The binder covered a patch of a Sel1 repeat family protein from Jiella where helices meet a glycine-rich loop, a surface that mixes hydrophobic side chains with polar and charged ones. The binder was a nanobody, numbered here straight along its chain rather than by an antibody scheme, and the target is numbered the same way.

Target sequence: MDIQGFLASVENGGAYVEADLLVDLGMRAALGRDGGVDLVSAHMYFNLADRKGAAGAAVYRQDVAQQMTRAEIVQALKAARHWLSLH

Starting nanobody: QVQLQESGGGLVQAGGSLRLSCAASGSNIRDYRMGWYRQAPGKQRELVAHSLTSSIVYYADSVKGRFTISRDNAKNTVYLQMNSLKPEDTAVYYCNAEYAKGPGSGEDYWGQGTQVTVSS

Structure prediction before any mutation:
């Protein structure tokens, strides 16, 4: 599930999302398993997973950030803040 | 452009081990998602493992716990350590590099492949 699909899921019901699912979504995005490498989505998912207490998620977020432009990081932080504002 | 050369394939008995190497030139592997794929005769090429960083890695279910992908950025080389080999692991193994910076990560580079044959 990409960032648009994740955001649509949040907007349609505010679903509780397991931290482990968020780590898996971040890994799929970072490794391009579902349609090419998407570091913006990966950073957002790892950020949200870290806030939910998933061990290792902060390290994954930092690793992905080293591959991103500043603009991409800002975009990812905005997406994560939007999600958190809905809860 | 990055050029990739695999080595380390061969014939091995079931239960044995091999280590494949993928030496890269022309670009630094740090900027790439590196991967190993394999193709058995008459089958589609399938993903074995990916690595974006030393900690961001993925394995196909069929190889989890037996295979390990790793990087040596100083040698510009990616490895696939293959343990507990089975006859179903018999295939040509290909190294792959996909540029991982910027939109539309898209250009794939492939090695020529190295044959792995696991006898029963």
């Amino acid at each position: 599930m990409d960032i648009q699909g994740f955001l649509a899921s949040v907007e349609n019901g505010g679903a509780y999302v397991e931290a482990d699912l968020l780590v898996d979504l971040g890994m799929r995005a970072a490794l391009g398993r579902d349609g090419g490498v998407d570091l913006v989505s990966a950073h957002m998912y790892f950020n949200l997973a870290d806030r939910k207490g998933a061990a290792g998620a902060a390290v994954y977020r930092q690793d992905v950030a080293q591959q991103m432009t500043r603009a991409e990081i800002v975009q990812a932080l905005k997406a994560a803040r939007h999600w958190l504002s809905l809860h | 452009q990055v050029q990739l050369q695999e080595s380390g394939g061969g014939l091995v008995q079931a239960g044995g081990s091999l280590r494949l190497s993928c030496a890269a030139s022309g670009s630094n592997i740090r900027d790439y998602r590196m991967g190993w794929y394999r193709q058995a005769p008459g089958k589609q090429r399938e993903l074995v493992a990916h690595s974006l960083t030393s900690s961001i890695v993925y394995y196909a279910d069929s190889v989890k716990g037996r295979f390990t992908i790793s990087r040596d950025n100083a040698k510009n080389t990616v490895y696939l350590q293959m343990n507990s080999l089975k006859p179903e692991d018999t295939a040509v193994y290909y190294c792959n590099a996909e540029y991982a910076k910027g939109p539309g990560s898209g250009e794939d580079y492939w090695g020529q492949g190295t044959q792995v044959t696991v006898s029963s």

All the structures and binding changes below were predicted by computer, and none was observed in an experiment. Every substitution was in the nanobody, and each mutant was compared with its parent, the best design up to that point.

The first mutant, L52Y+Y58I, changed two CDR2 residues whose contacts were unknown, because the starting design could not be placed reliably on the target. It ranked worse. Its own placement was also uncertain, leaving no contacts to explain why.

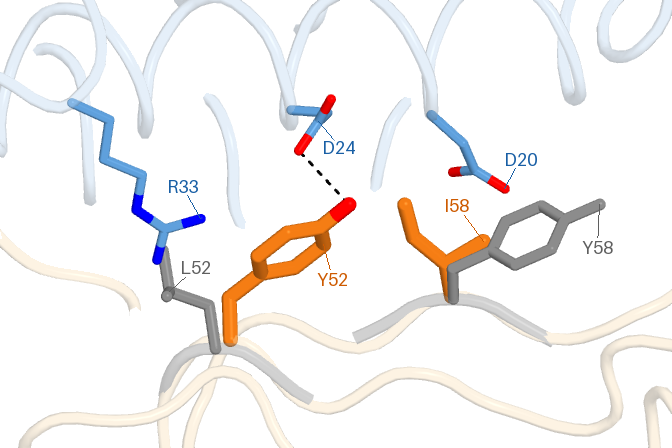
L52Y+Y58I near target Asp20, Asp24 and Arg33, with the old binder overlaid on the new pose, old side chains in gray, new ones in orange and target residues in blue. Only one of the repeated predictions is pictured each time, with dashes for its possible hydrogen bonds; only those that persist from model to model count as bonds in the text.

S55R replaced a small CDR2 serine, again with no known partners. Predicted binding was stronger, and this mutant became the parent. It had a well-defined pose, with Arg55 lying against target Val59 and forming a salt bridge to Asp63. That charge pair probably helped anchor the nanobody.

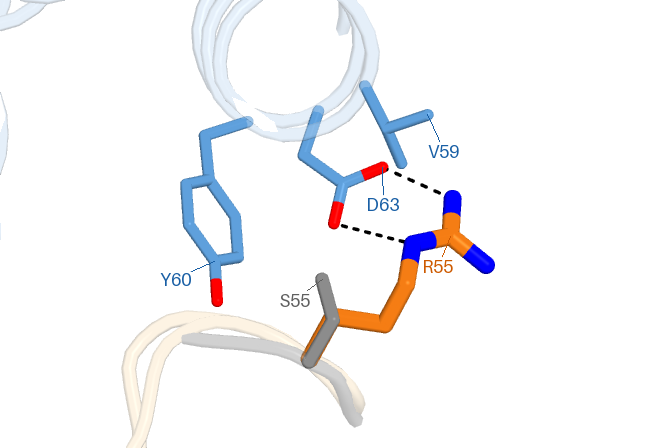
S55R with target Val59, Tyr60 and Asp63.

I56V+Y58N shrank two CDR2 side chains. Ile56 had rested on target Met27, Leu31 and Tyr60, and Tyr58 on the target's Arg33. The mutant scored below its parent. Val56 kept the same partners, but Asn58 met Leu31 instead, and binder Glu98 lost a hydrogen bond to the target's Val37 backbone. Smaller side chains may have filled the interface less well, though neither was tested alone.

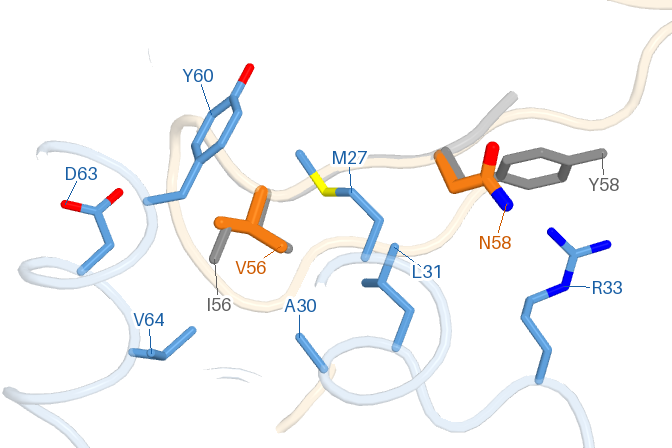
I56V+Y58N with target Met27, Leu31, Arg33 and Tyr60.

R30S+L52I+V57I+K101R touched all three CDRs. Arg30 and Leu52 had made backbone hydrogen bonds to target Gln67, with Leu52 also contacting Ala30 and Leu39. Val57 had grazed Met27 and Leu31, and Lys101 had leaned on Gln67. The combination ranked worse. Ser30 made no lasting contact, Ile52 traded Leu39 for Leu31, and Arg101 only skimmed the surface. Binder Arg33 and Ile56 both let go of target Leu31, a possible cost that could not be traced to one substitution.

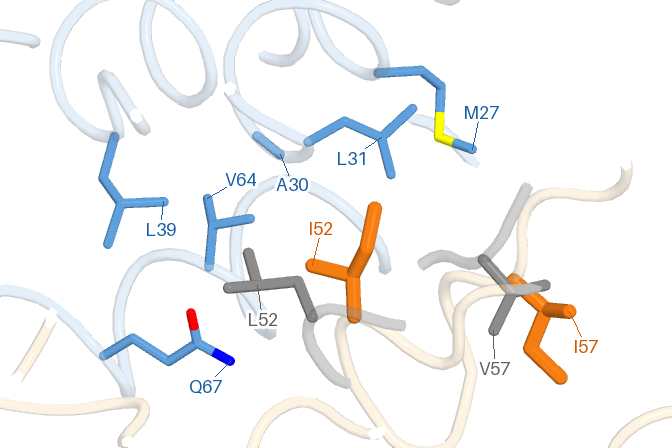
L52I+V57I with target Met27, Ala30, Leu31, Leu39 and Gln67.

E98N+K101S removed two CDR3 charges: the glutamate bonded to target Val37's backbone and the lysine beside Gln67. Predicted binding was essentially unchanged, so the parent stayed. Asn98 had no steady partner and Ser101 merely brushed Leu39 and Glu72, suggesting that neither original contact was indispensable.

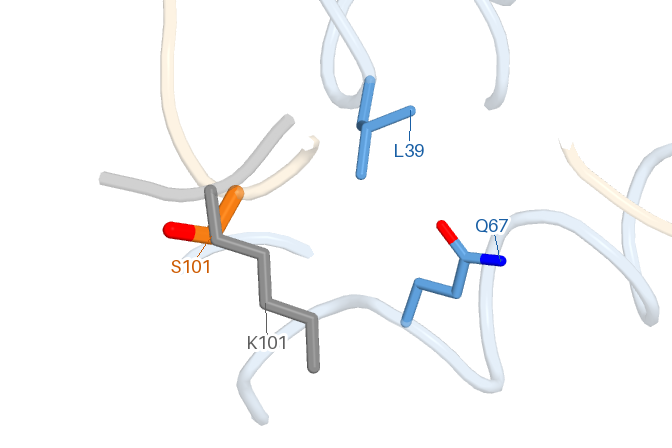
K101S with target Leu39 and Gln67.

E98L exchanged that same hydrogen-bonding glutamate for a hydrophobic side chain. The mutant scored far below the parent and could no longer be placed reliably. The missing bond seemed an insufficient explanation, since the Asn98 mutant had lost it too. Leucine apparently fitted poorly in this particular parent.

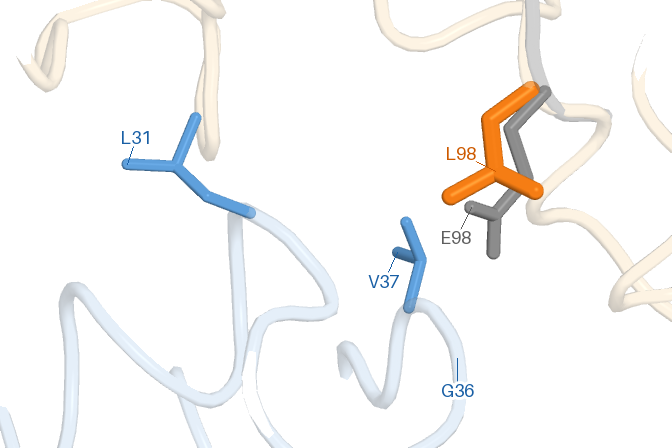
E98L overlaid on the parent's pose, with target Leu31, Gly36 and Val37.

T53S+R55S+E98L+K101R altered both residues holding target Asp63, the hydrogen-bonding Thr53 and the salt-bridging Arg55, along with the CDR3 contacts to Val37 and Gln67. Predicted binding was much weaker, with no dependable pose. Giving up the salt bridge was a plausible cause, but E98L alone had already done comparable damage.

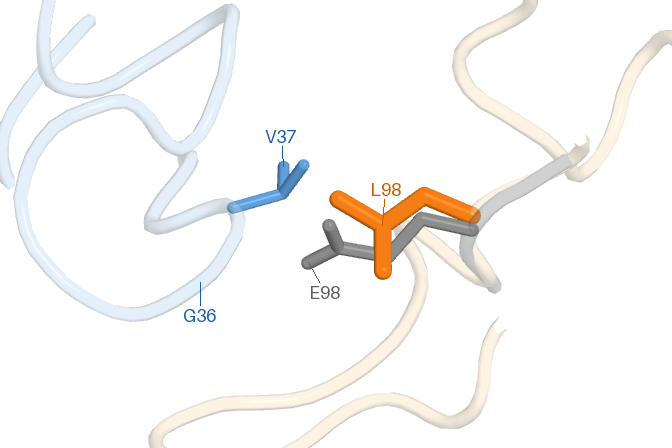
E98L overlaid on the parent's pose, with target Gly36 and Val37.

K101Y put an aromatic ring where lysine had lain against target Gln67. It ranked far worse, and the pose became uncertain. Because serine had been tolerated here alongside Asn98, the ring's rigid bulk was a likelier problem than the loss of charge.

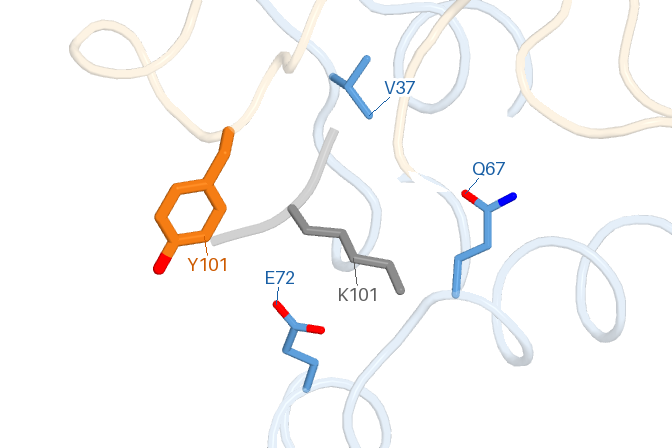
K101Y overlaid on the parent's pose, with target Val37, Gln67 and Glu72.

T53F+Y58L replaced the threonine bonded to target Asp63 and the tyrosine resting on target Arg33. The pair was expected to hurt badly, and no trustworthy pose emerged. Phenylalanine has no hydroxyl to offer an aspartate and needs much more room than threonine, although Leu58 may have shared the blame.

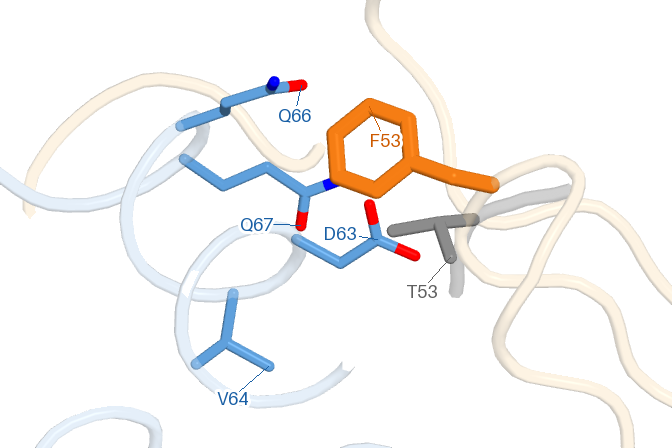
T53F with target Asp63, Val64, Gln66 and Gln67.

H50M+E98R changed a CDR2 histidine that just reached target Leu31, plus the glutamate bonded to Val37's backbone. This mutant scored above the parent and replaced it. Met50 settled against Leu31, while Arg98 hydrogen-bonded to the backbone of Gly35. A flexible hydrophobic side chain suits a leucine, and arginine can donate bonds to exposed loop carbonyls, so either could have supplied the gain.

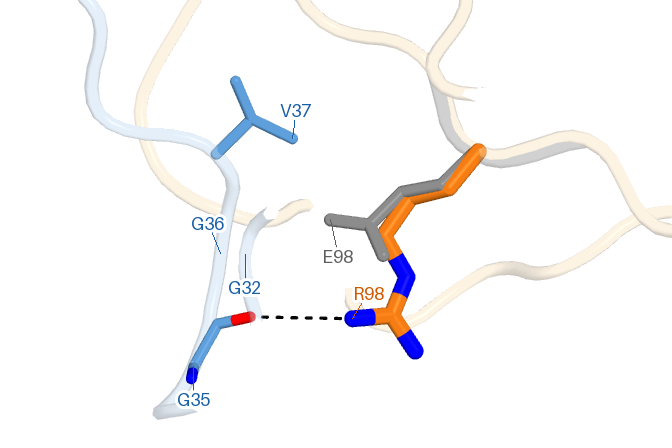
E98R with target Gly32, Gly35, Gly36 and Val37.

I56M swapped the branched isoleucine on target Met27, Leu31 and Tyr60 for a longer, unbranched residue. Predicted binding was weaker. Met56 reached Phe46 and Val64 but left Leu31, and the pose shifted. Binder Arg30 lost its bond to Gln67, and binder Arg33 moved its hydrogen bond from the backbone of Leu31 to that of Ala30. The extra reach seemed to come at the expense of the surrounding fit.

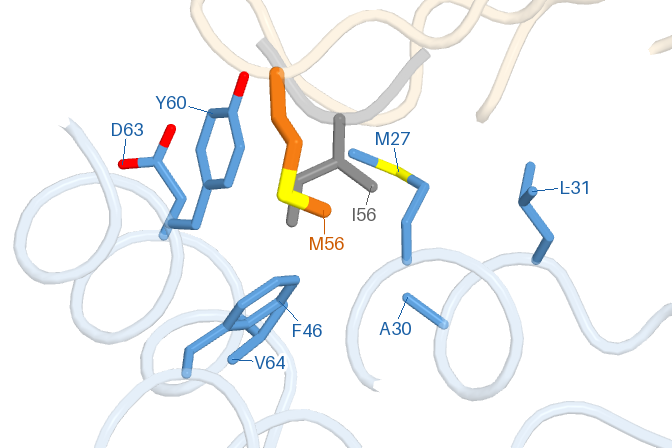
I56M with target Met27, Leu31, Phe46, Tyr60 and Val64.

R98L+A100G removed the arginine bonded to target Gly35 and the alanine methyl lying against Val37. It ranked better and was carried forward. Leu98 and Gly100 touched Val37 only lightly, while binder Met50 gained contact with target Arg33. These contacts did little to explain the gain. Leucine at 98 had fared very badly before, so its effect evidently depended on other residues, perhaps Met50 or Gly100.

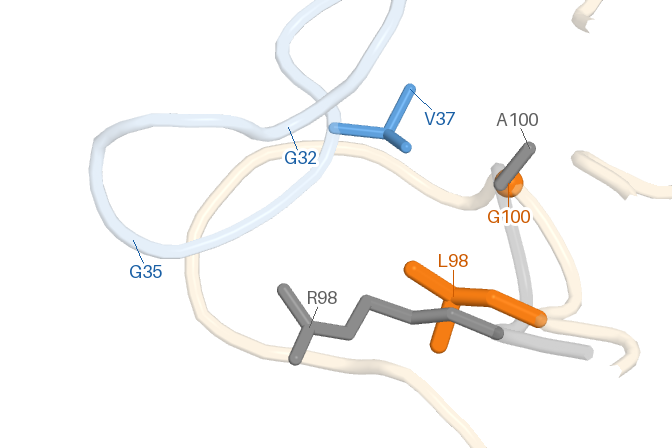
R98L+A100G with target Gly32, Gly35 and Val37.

R30Y+R55S took out two arginines, one making a backbone hydrogen bond to target Gln67, the other covering Val59 and Tyr60 while pairing with Asp63. The mutant scored far below its parent and lacked a credible pose. That fitted an anchoring role for Arg55, though Tyr30's effect was not isolated.

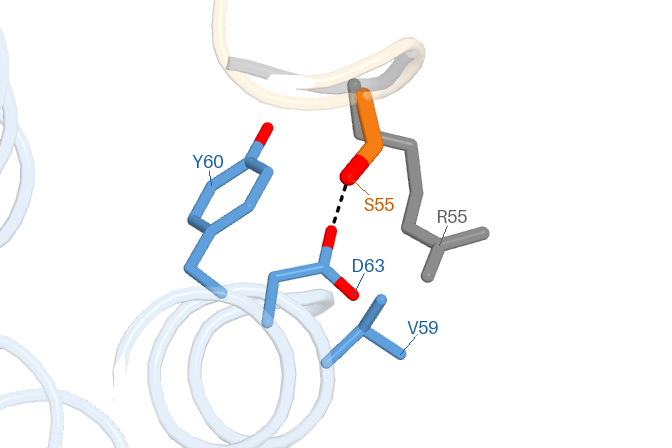
R55S with target Val59, Tyr60 and Asp63.

D31N+S51G+V57L+G100A changed four residues with only glancing contacts: Asp31 with target Gln67, Ser51 and Val57 with Leu31, and Gly100 with Val37 and Leu39. Together they were expected to help, and the mutant became the parent. Ala100 again sat against Val37 and binder Ile56 added a contact with Asp63, although Leu52 lost its hold on Gln67. Asn31, Gly51 and Leu57 touched little or nothing. The restored methyl may have contributed, and its return showed that Leu98 did not require Gly100.

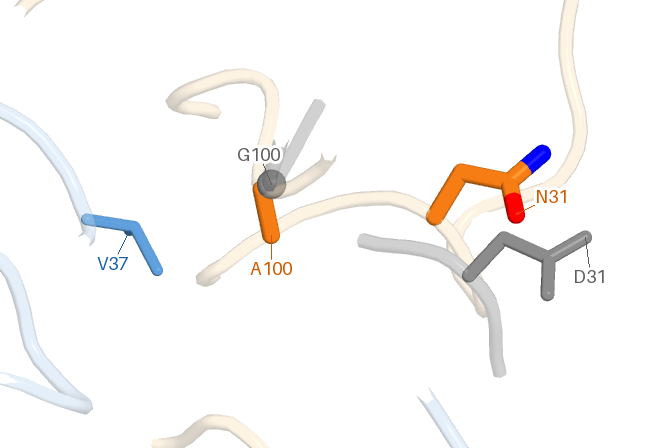
G100A+D31N with target Val37.

L52N+I56V made the leucine on target Ala30 polar and shortened the isoleucine spanning Met27, Leu31, Tyr60 and Asp63. Predicted binding was far weaker, and the placement was unreliable. Both substitutions reduced hydrophobic surface. Since an earlier Val56 mutant had kept its pose, suspicion fell more on Asn52.

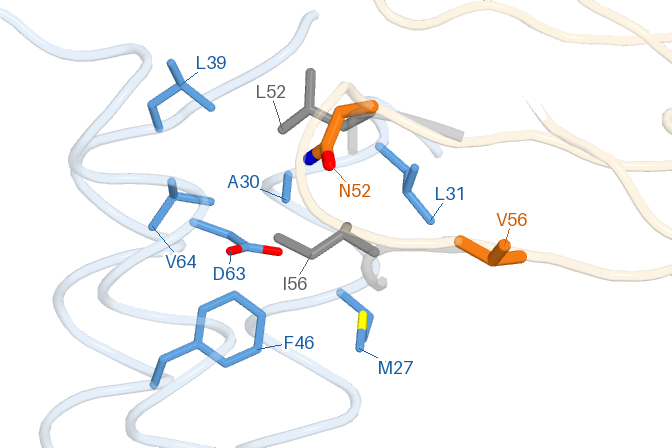
L52N+I56V overlaid on the parent's pose, with target Met27, Ala30, Leu31 and Asp63.

S105Q lengthened a CDR3 serine that grazed target Gly36. It scored about level with the parent and was not kept. Gln105 only brushed Gly35 and Gly36, as might be expected at the rim of the interface.

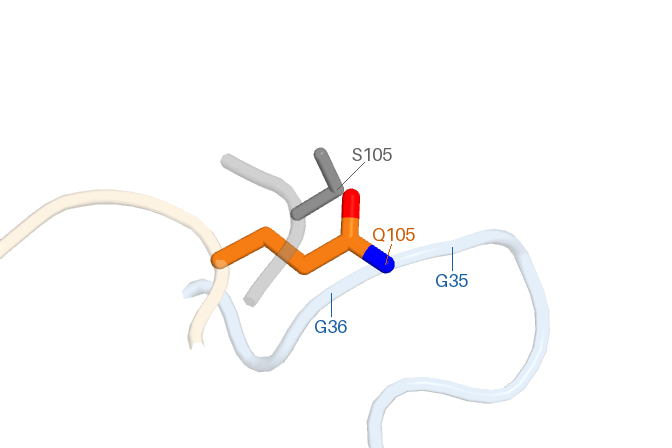
S105Q with target Gly35 and Gly36.

R33L+L52F replaced the binder's CDR1 arginine, which lay against target Leu31 and hydrogen-bonded to its backbone, and enlarged the leucine on Ala30. The mutant ranked far worse, with no convincing pose. A leucine side chain cannot make that bond, and phenylalanine may have crowded the site, but the two effects could not be separated.

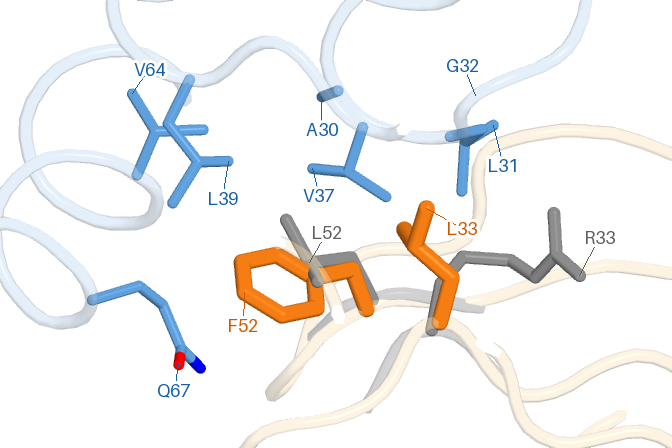
R33L+L52F overlaid on the parent's pose, with target Ala30, Leu31, Val37 and Leu39.

The best design overall was therefore the parent produced by D31N+S51G+V57L+G100A. It differed from the start by D31N+H50M+S51G+S55R+V57L+E98L, ranked far better, and had a confidently predicted interface.

Best nanobody: QVQLQESGGGLVQAGGSLRLSCAASGSNIRNYRMGWYRQAPGKQRELVAMGLTSRILYYADSVKGRFTISRDNAKNTVYLQMNSLKPEDTAVYYCNALYAKGPGSGEDYWGQGTQVTVSS

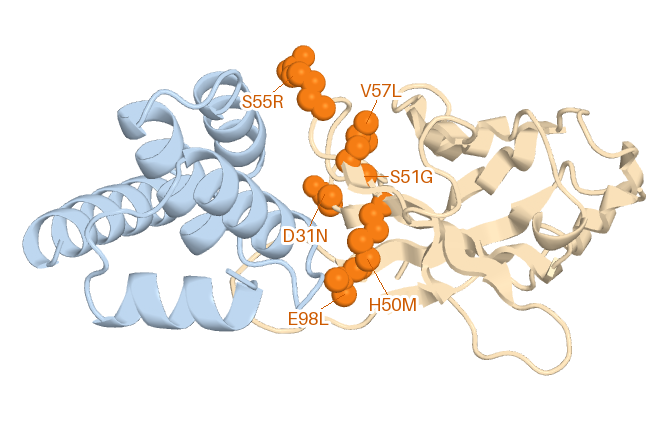
The complex, with the target in pale blue, the binder in pale orange and side chains that differ from the start as orange spheres.

The predictions favored a binder that paired polar anchors with closely fitted hydrophobic side chains, mostly from CDR2. Target Asp63 was served by an arginine at binder position 55, the one gain traced to a single substitution, and by a small hydrogen-bonding threonine at 53. The patch formed by target Met27, Ala30, Leu31 and Tyr60 suited methionine at 50, leucine at 52 and isoleucine at 56. Binder Arg33 bonded to the backbone of target Leu31, and Tyr58 rested on the target's own Arg33. From CDR3, Leu98 and Ala100 covered target Val37, while Lys101 bonded to the backbone of Gln67.

The predictions argued against methionine at 56 and tyrosine at 101, each tested alone. Evidence from combined substitutions also discouraged losing the arginines at 33 and 55, putting aromatic rings at 52 or 53, making 52 polar, or shrinking 56 and 58. Leucine at 98 was favored only in designs that also carried Met50, so it should be judged together with its neighbors.